# Tuning a minibinder against NADP-dependent malic enzyme

The starting design is an 89-residue minibinder that lays four strands, nearby loops and its second helix against NADP-dependent malic enzyme.

Target sequence, possibly one domain of the enzyme: MNDDLDSTTKQEALNYHSRGGKPGKISIMPTKPLSTQYDLSLAYSPGVAAPCLEIAKNPEVVYDYTAKSNCVAVISNGTAVLGLGNIGPLAAKPVMEGKAVLFKRFADIDAVDIEVGTENIEILSMQ

Starting binder: ELKLKDLTSVAQVTPPSKNLEKNEFLVIDRNGMPRFVTFEELPKEVRKYVEKRVKEGKRGRFAIDIDGVETEEELEKAMELSDKYQDLL

Computed backbone of the complex, before any changes:
């Protein structure tokens, strides 16, 4: 009970993240029915114009008609990731997805993880 | 009260309320453990951020990645990034 347990755990974690035909831990799920032509006519053309026009009249109602009310951004530049230090934005993505799935599982919050190269952007803007 | 250095994330669970006592948050600690907390249990620096969002009239929920954030200055940078992208969502 030694290195094999660590090696087995590593392999199981890699398989967990790649299996099932969809890599990673996050997918998009529509919250309304989309199975009939009527459903599609409400979800998109022409029915979608109704909430668009209401929001144009009063931007505050965007929180009543869109996912903006339950959606949060989780932003990282990968510089201090879960005890791994600065591993860069791409390598941080599994950790940020992990946070997103915890937000969904425990609080029903829809999180969008965004990994950015903040230092490069800041350097360019300072020039 | 919780400390910045002990957390990796904070997310607002409940719709934002001007009555700060009614707000509930989910934090994730450095061991990856989620925990529901009240406004008063948040680190003081995060409480200031929540108060600022209320003062600015922000209605949306937020989340911030604070892994490795130890100072108020570092938190302010994380907050600016979070607000920028949160407004786009």
């Amino acid at each position: 009970m030694n290195d094999d347990l660590d090696s087995t755990t590593k392999q199981e974690a890699l398989n967990y993240h790649s299996r099932g035909g969809k890599p990673g831990k996050i997918s998009i799920m529509p919250t309304k029915p989309l199975s009939t032509q009527y459903d599609l006519s409400l979800a998109y053309s022409p029915g979608v114009a109704a909430p668009c026009l209401e929001i144009a009249k009063n931007p505050e109602v965007v929180y009543d008609y869109t996912a903006k009310s339950n959606c949060v951004a989780v932003i990282s530049n990968g510089t201090a990731v879960l005890g791994l230090g600065n591993i860069g934005p791409l390598a941080a993505k599994p950790v940020m997805e992990g946070k997103a799935v915890l937000f969904k599982r425990f609080a029903d919050i829809d999180a969008v993880d965004i990994e950015v190269g903040t230092e490069n952007i800041e350097i360019l803007s300072m020039q | 009260e919780l400390k910045l250095k002990d957390l990796t994330s904070v997310a607002q669970v409940t719709p934002p309320s001007k009555n700060l006592e009614k707000n509930e948050f989910l934090v994730i600690d450095r061991n990856g453990m989620p925990r529901f907390v009240t406004f008063e249990e948040l680190p003081k620096e995060v409480r200031k951020y929540v108060e600022k969002r209320v003062k600015e009239g922000k209605r949306g929920r937020f989340a911030i990645d604070i892994d490795g954030v130890e100072t108020e200055e570092e938190l302010e940078k994380a907050m600016e990034l979070s607000d920028k992208y949160q407004d786009l969502l």

The binder's strands cover the target's helical Phe103 and Phe106, with polar contacts to its Lys99. The binder's second helix and tail lie along the target strand from Cys71 to Ser76. Structures and outcomes here all come from computer prediction, with nothing measured in a lab.

Each variant makes swaps in the best design so far. Residues belong to the binder unless marked as the target's.

## Leucine 26 to tyrosine, aspartate 67 to isoleucine

What do an aromatic on strand 2 and a hydrophobic loop residue do?

Result: Predicted affinity decreases sharply. Leu26 originally rests on target Phe103 and Phe106, while Asp67 hydrogen-bonds to the backbone of target Leu82. The variant cannot be placed reliably, so crowding or a lost bond is only a guess.

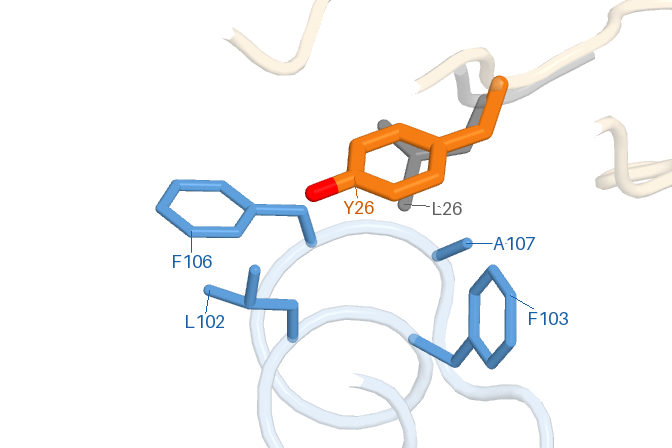
Leucine 26 to tyrosine near target Phe103 and Phe106, with the old side chain gray, the new one orange and target residues blue. These views use one predicted model apiece and draw its polar contacts as dashes; only those that persist from model to model count as bonds in the text.

## Aspartate 67 to arginine, leucine 89 to methionine

How does a loop charge reversal fare alongside a more flexible final residue?

Result: The pair is predicted to impair binding. Asp67 and Leu89 start against target Val81 and Val72, respectively. Arginine may suit its nonpolar neighbors poorly, but the new arrangement is too uncertain to tell.

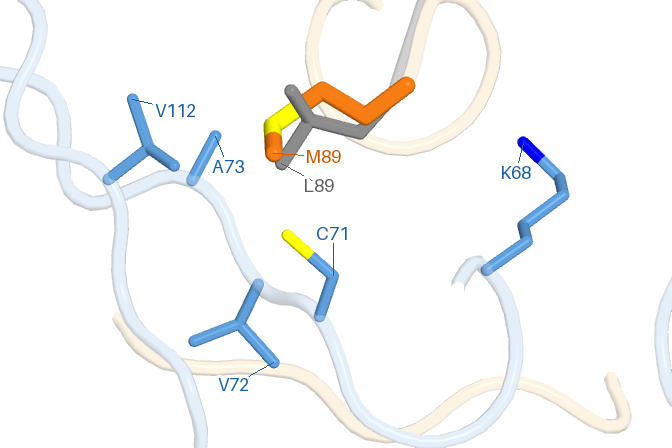
Leucine 89 to methionine near target Cys71, Val72 and Val112.

## Isoleucine 28 to methionine, glutamine 86 to tyrosine

What follows from unbranching a strand 2 residue and adding a ring to helix 2?

Result: This variant is expected to be a weaker binder. Ile28 normally meets target Leu102 and Phe103, and Gln86 bonds to the backbone of target Cys71 and Ala73. Tyrosine may not reproduce those bonds, though no dependable structure emerges.

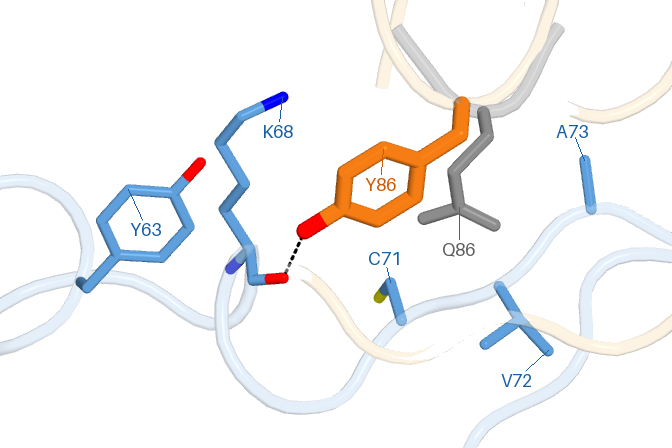
Glutamine 86 to tyrosine near target Cys71 and Ala73.

## Phenylalanine 36 to histidine, aspartate 65 to asparagine

How do a polar ring on strand 3 and a neutral amide on strand 4 perform?

Result: Predicted affinity increases, and both swaps are kept. His36 replaces packing against target Phe106 with a hydrogen bond to its backbone. Asn65 trades a salt bridge with target Lys99 for a hydrogen bond, and bonds to the target's Ile75 backbone instead of its Ser76. Either new backbone bond could contribute.

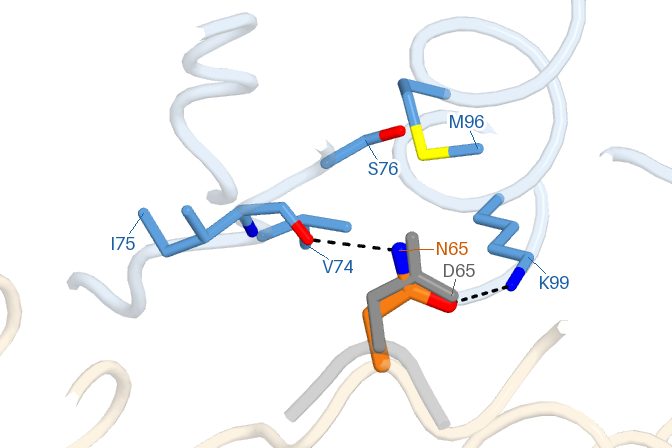
Aspartate 65 to asparagine near target Ile75, Ser76 and Lys99.

## Serine 9 to alanine, lysine 77 to leucine

What if strand 1 sheds a hydroxyl and helix 2 a charge?

Result: The swaps are predicted to improve binding and carry forward. Ala9 gives up serine's bond to target Lys99 but stays against target Phe103, whose ring may prefer a nonpolar neighbor. Position 77 makes no lasting contact either way, so the cause is unclear.

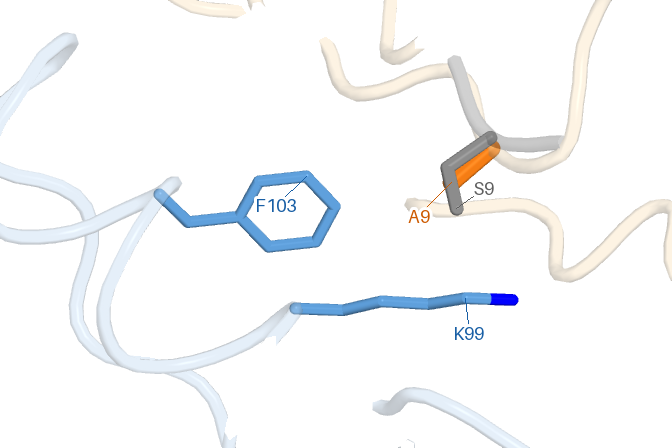
Serine 9 to alanine near target Lys99 and Phe103.

## Asparagine 65 to glutamate, leucine 89 to phenylalanine

Does the target favor a longer acid on strand 4 and an aromatic tail?

Result: The variant badly underperforms in silico. Glu65 loses the bond to the target's Ile75 backbone and takes over Asp67's salt bridge with target Lys99. Phe89 leaves the target's Cys71 and Val72 for its Ile114. Both may loosen the hold on the target strand.

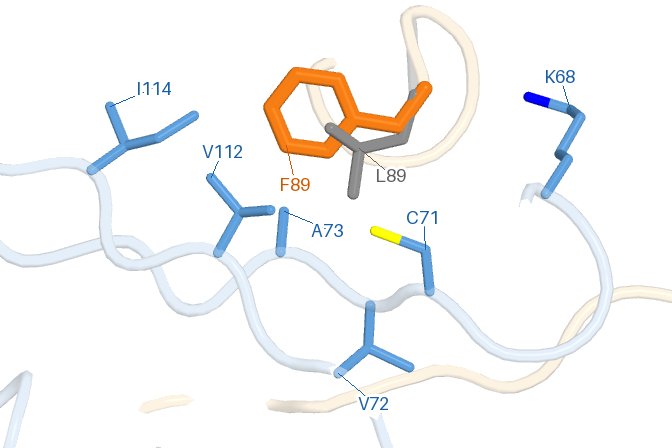
Leucine 89 to phenylalanine near target Val72, Val112 and Ile114.

## Leucine 26 to isoleucine, proline 34 to tryptophan

What comes of shifting a branch on strand 2 and adding bulk to strand 3?

Result: Predicted affinity decreases. Both positions keep their partners, including target Phe106, but Ala9 parts from target Phe103. The altered shapes may nudge the sheet.

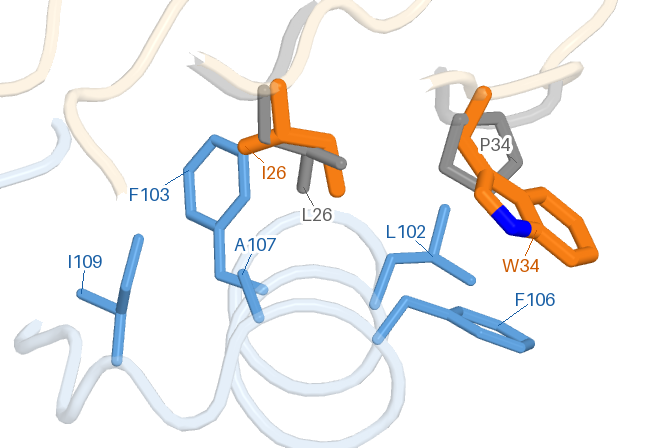
Leucine 26 to isoleucine and proline 34 to tryptophan near target Phe103 and Phe106.

## Valine 69 to alanine, glutamate 80 to lysine

How do a smaller loop residue and a charge reversal in helix 2 play out?

Result: They are predicted to boost binding, and both stay. Neither position had a steady contact, and now Ala69 only grazes target Ala80. However, Gly68 gains a backbone-to-backbone bond with that alanine, Arg30 reaches target Leu82 and Asn65 meets target Val74. The loop may settle closer, though neither swap is tested alone.

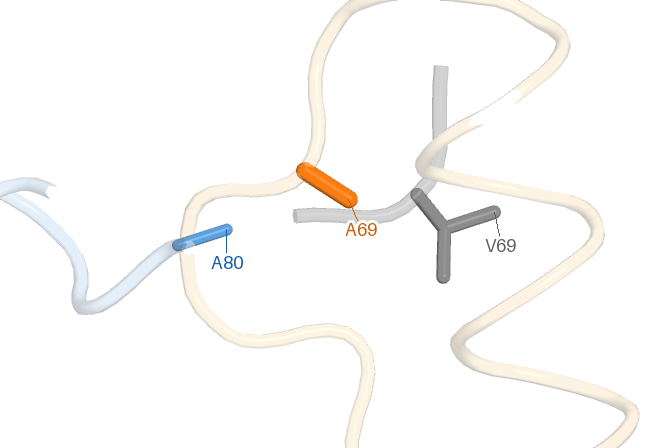
Valine 69 to alanine near target Ala80.

## Alanine 11 to isoleucine, leucine 77 to threonine

What do more bulk on strand 1 and a polar residue in helix 2 bring?

Result: A much weaker binder is expected. Ile11 keeps target Phe103 and adds target Ile109, but Ala63 loses that phenylalanine. Position 77 remains peripheral. Isoleucine may wedge the surfaces apart, or threonine may destabilize the helix.

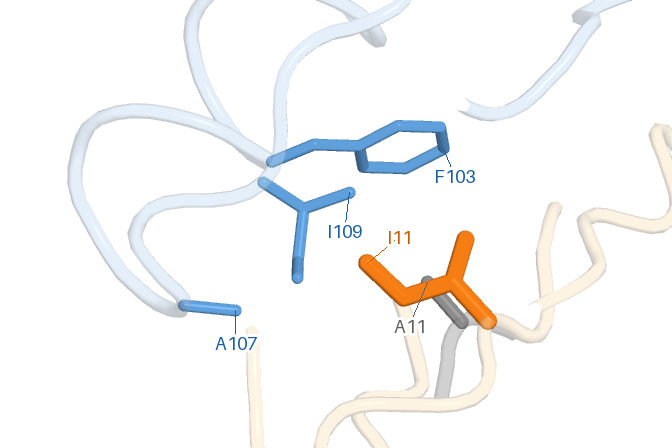
Alanine 11 to isoleucine near target Phe103 and Ile109.

## Valine 10 to phenylalanine, arginine 61 to leucine

What happens when strand 1 gains a ring and a loop loses a charge?

Result: Predicted affinity is about unchanged, and the swaps are not kept. Position 10 still only brushes target Phe103. Leu61 exchanges hydrogen bonds to target Ser69 and Asn70 for packing against target Val72 and Ile109, perhaps an even trade.

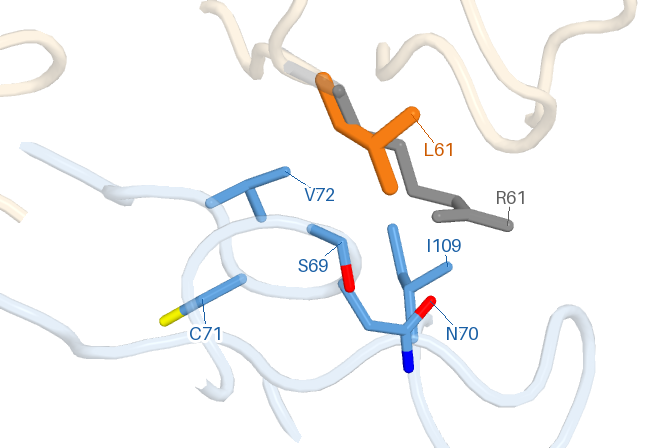
Arginine 61 to leucine near target Asn70, Val72 and Ile109.

## Alanine 9 to glutamate, proline 34 to threonine

Do an acid on strand 1 and a hydroxyl on strand 3 suit the target?

Result: The pair is predicted to diminish binding greatly. Glu9 adds a salt bridge to target Lys99 and Thr34 reaches target Leu102, yet Leu26, Arg30 and Asn65 lose packing. Burying polar groups beside the target's phenylalanines may cost more than the bridge returns.

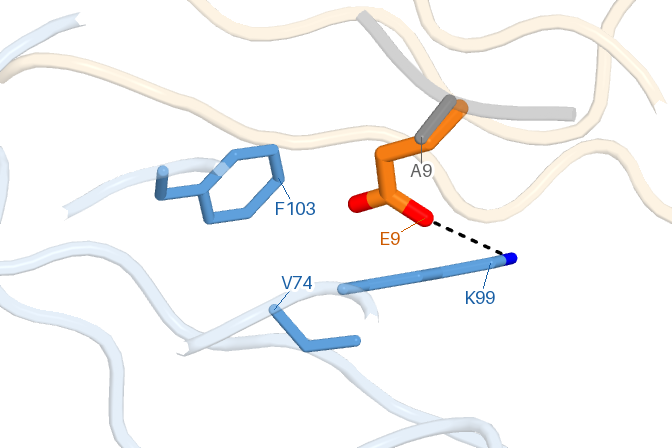
Alanine 9 to glutamate near target Lys99 and Phe103.

## Proline 34 to isoleucine, leucine 89 to tyrosine

How do larger side chains on strand 3 and the tail compare?

Result: They underperform the best design so far in silico. Ile34 keeps the target's Phe106 and adds its Leu102. Tyr89 reaches target Ile114 but abandons target Cys71, Val72 and Ala73, suggesting that a ring fits leucine's site poorly.

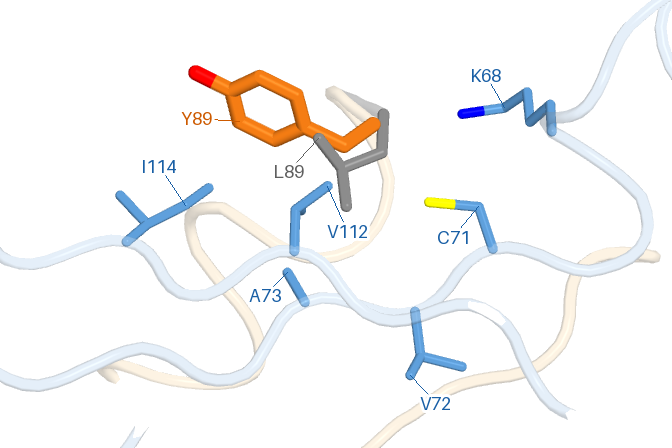
Leucine 89 to tyrosine near target Val72, Val112 and Ile114.

## Alanine 63 to valine, leucine 88 to methionine

What effect do conservative swaps in strand 4 and helix 2 have?

Result: Predicted affinity decreases steeply. Val63 retains target Val72 and Phe103, while position 88 loses a marginal contact. Thr8 and Ala9 separate from target Lys99 and Phe103, so valine's added bulk may lift the sheet.

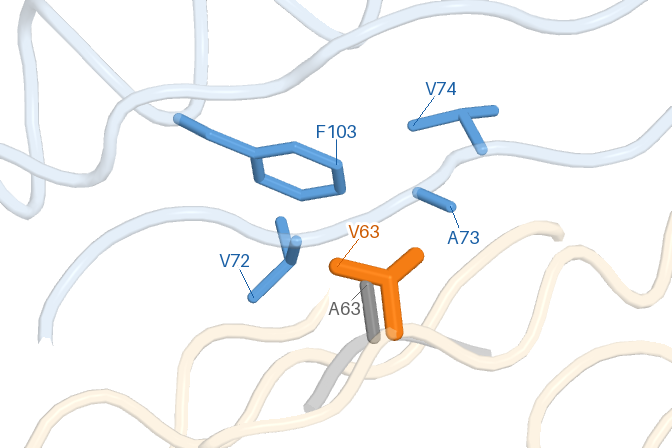
Alanine 63 to valine near target Val72 and Phe103.

## Arginine 59 to glutamate, phenylalanine 62 to asparagine

What if one loop takes both a charge reversal and an amide?

Result: This is predicted to impair binding. Arg59's salt bridge and backbone bond with target Glu60 give way to neighboring negative charges, which probably repel. Position 62 skims target Val72 before and after.

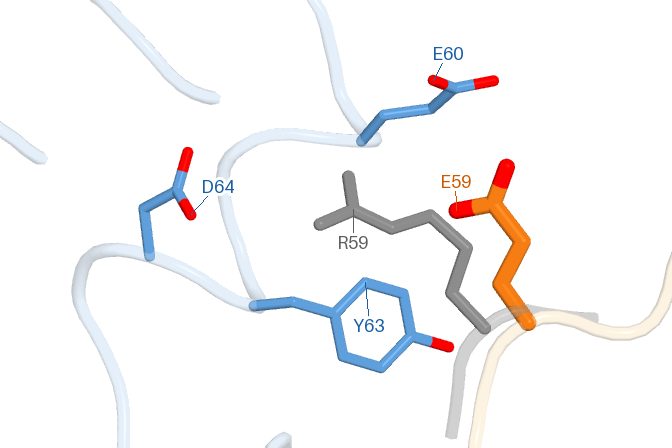
Arginine 59 to glutamate near target Glu60 and Tyr63.

## Alanine 63 to aspartate, leucine 89 to tyrosine

How does a short acid on strand 4 combine with a tyrosine tail?

Result: The variant is expected to be a far weaker binder. Asp63 puts a charge in alanine's place against target Val72 and Phe103, probably a costly burial. Tyr89 again loses target Cys71 and Val72.

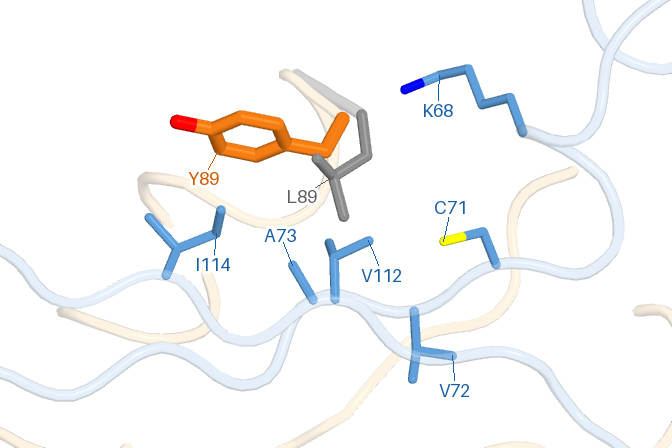
Leucine 89 to tyrosine near target Lys68, Ala73 and Ile114.

## Isoleucine 28 to phenylalanine, leucine 77 to glutamate

Where do a ring on strand 2 and an acid in helix 2 lead?

Result: Predicted affinity decreases markedly. Phe28 keeps the target's Leu102 and Phe103 and adds its Lys99, but Thr8 and Ala9 lose their contacts, suggesting crowding. Glu77 loses leucine's faint touch on target Asn77.

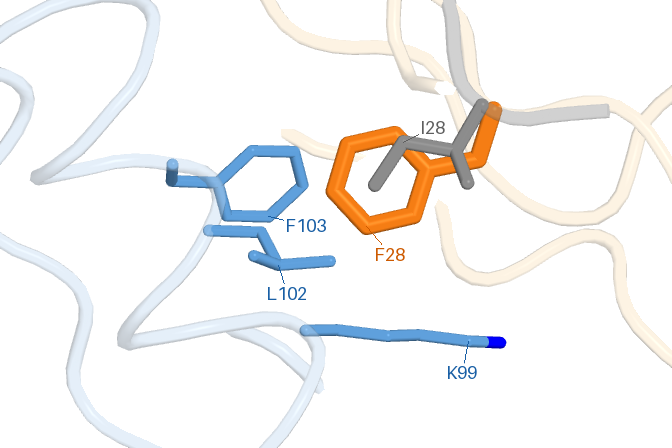
Isoleucine 28 to phenylalanine near target Lys99, Leu102 and Phe103.

## Valine 10 to alanine, aspartate 87 to glutamate

Does it matter if a strand 1 residue shrinks and a helix 2 acid lengthens?

Result: The swaps are predicted to diminish binding. Position 10 still grazes target Phe103, and the backbone at 87 still bonds to target Lys68. Gly68's bond to target Ala80 disappears, for reasons the local contacts do not reveal.

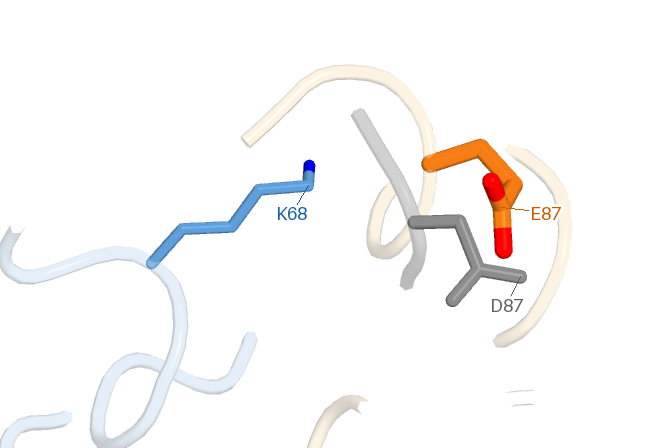
Aspartate 87 to glutamate near target Lys68.

## Glycine 32 to phenylalanine, proline 34 to leucine

How does a more hydrophobic strand 3 fare?

Result: It underperforms in silico. Position 32 goes from skimming target Leu102 to resting on target Leu82. Leu34 retains target Phe106, but Leu26 loses it. Glycine and proline may help set this strand's shape.

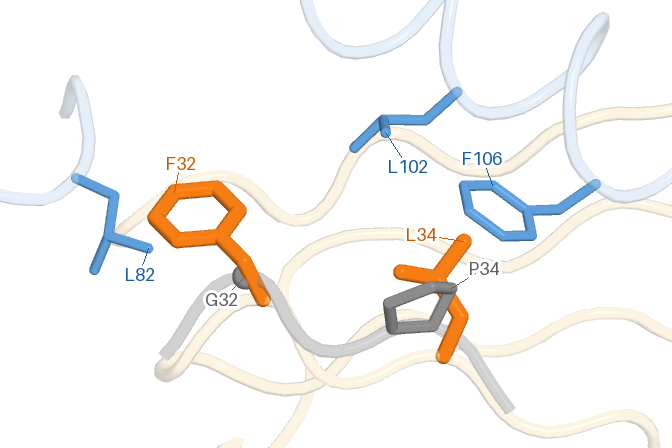
Glycine 32 to phenylalanine and proline 34 to leucine near target Leu82 and Phe106.

## Histidine 36 to methionine, leucine 89 to methionine

What do methionines on strand 3 and the tail change?

Result: Predicted affinity decreases. Met89 preserves leucine's packing partners, whereas Met36 loses histidine's bond to the backbone of target Phe106. That loss may matter, as may Thr8's separation from target Lys99.

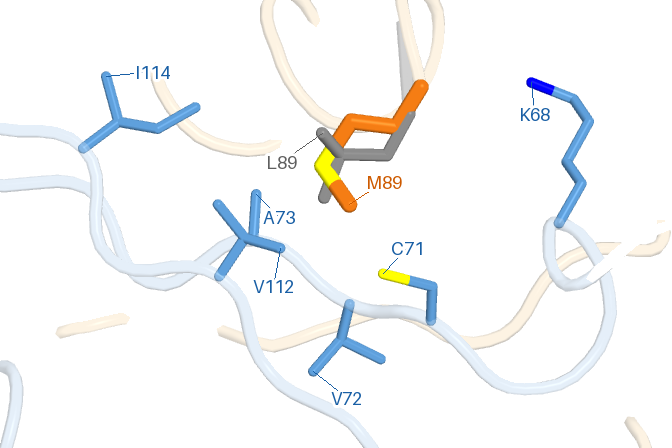
Leucine 89 to methionine near target Lys68, Val72 and Val112.

## The best design and what the target wants

The best design far outperforms the start in silico. It carries serine 9 to alanine, phenylalanine 36 to histidine, aspartate 65 to asparagine, valine 69 to alanine, lysine 77 to leucine and glutamate 80 to lysine.

Final binder: ELKLKDLTAVAQVTPPSKNLEKNEFLVIDRNGMPRHVTFEELPKEVRKYVEKRVKEGKRGRFAINIDGAETEEELELAMKLSDKYQDLL

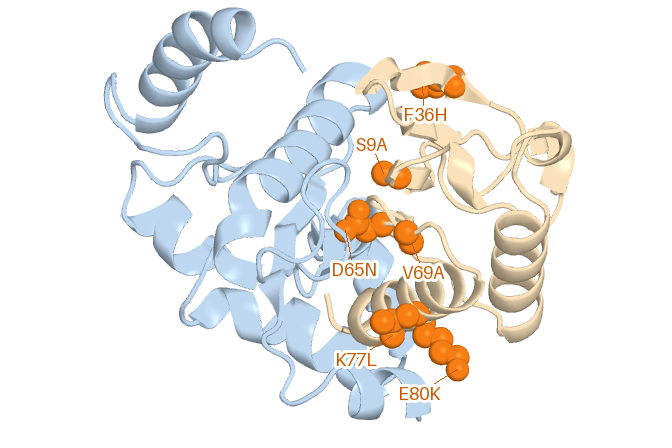
The final complex, with the target pale blue, the binder pale orange and side chains that differ from the start as orange spheres.

Because swaps come in pairs, preferences at single positions remain inferences. Around target Phe103 and Phe106, the predictions favor a compact nonpolar face: small Ala9, Ala11 and Ala63 beside Leu26, Ile28 and Pro34. Along the target strand, they favor aliphatic Leu89, with Leu81 and Tyr85 covering target Ile75.

They also favor hydrogen bonds to the target's backbone, from polar His36, Asn65, Asp67 and Gln86 and from the main chain of Gly68. Charges are best kept complementary, with Arg59 facing target Glu60 and Asp67 joining Thr8 and Asn65 around target Lys99. The predictions argue against extra bulk or buried acids on the nonpolar face, an aromatic ring at position 89, and a negative charge beside target Glu60.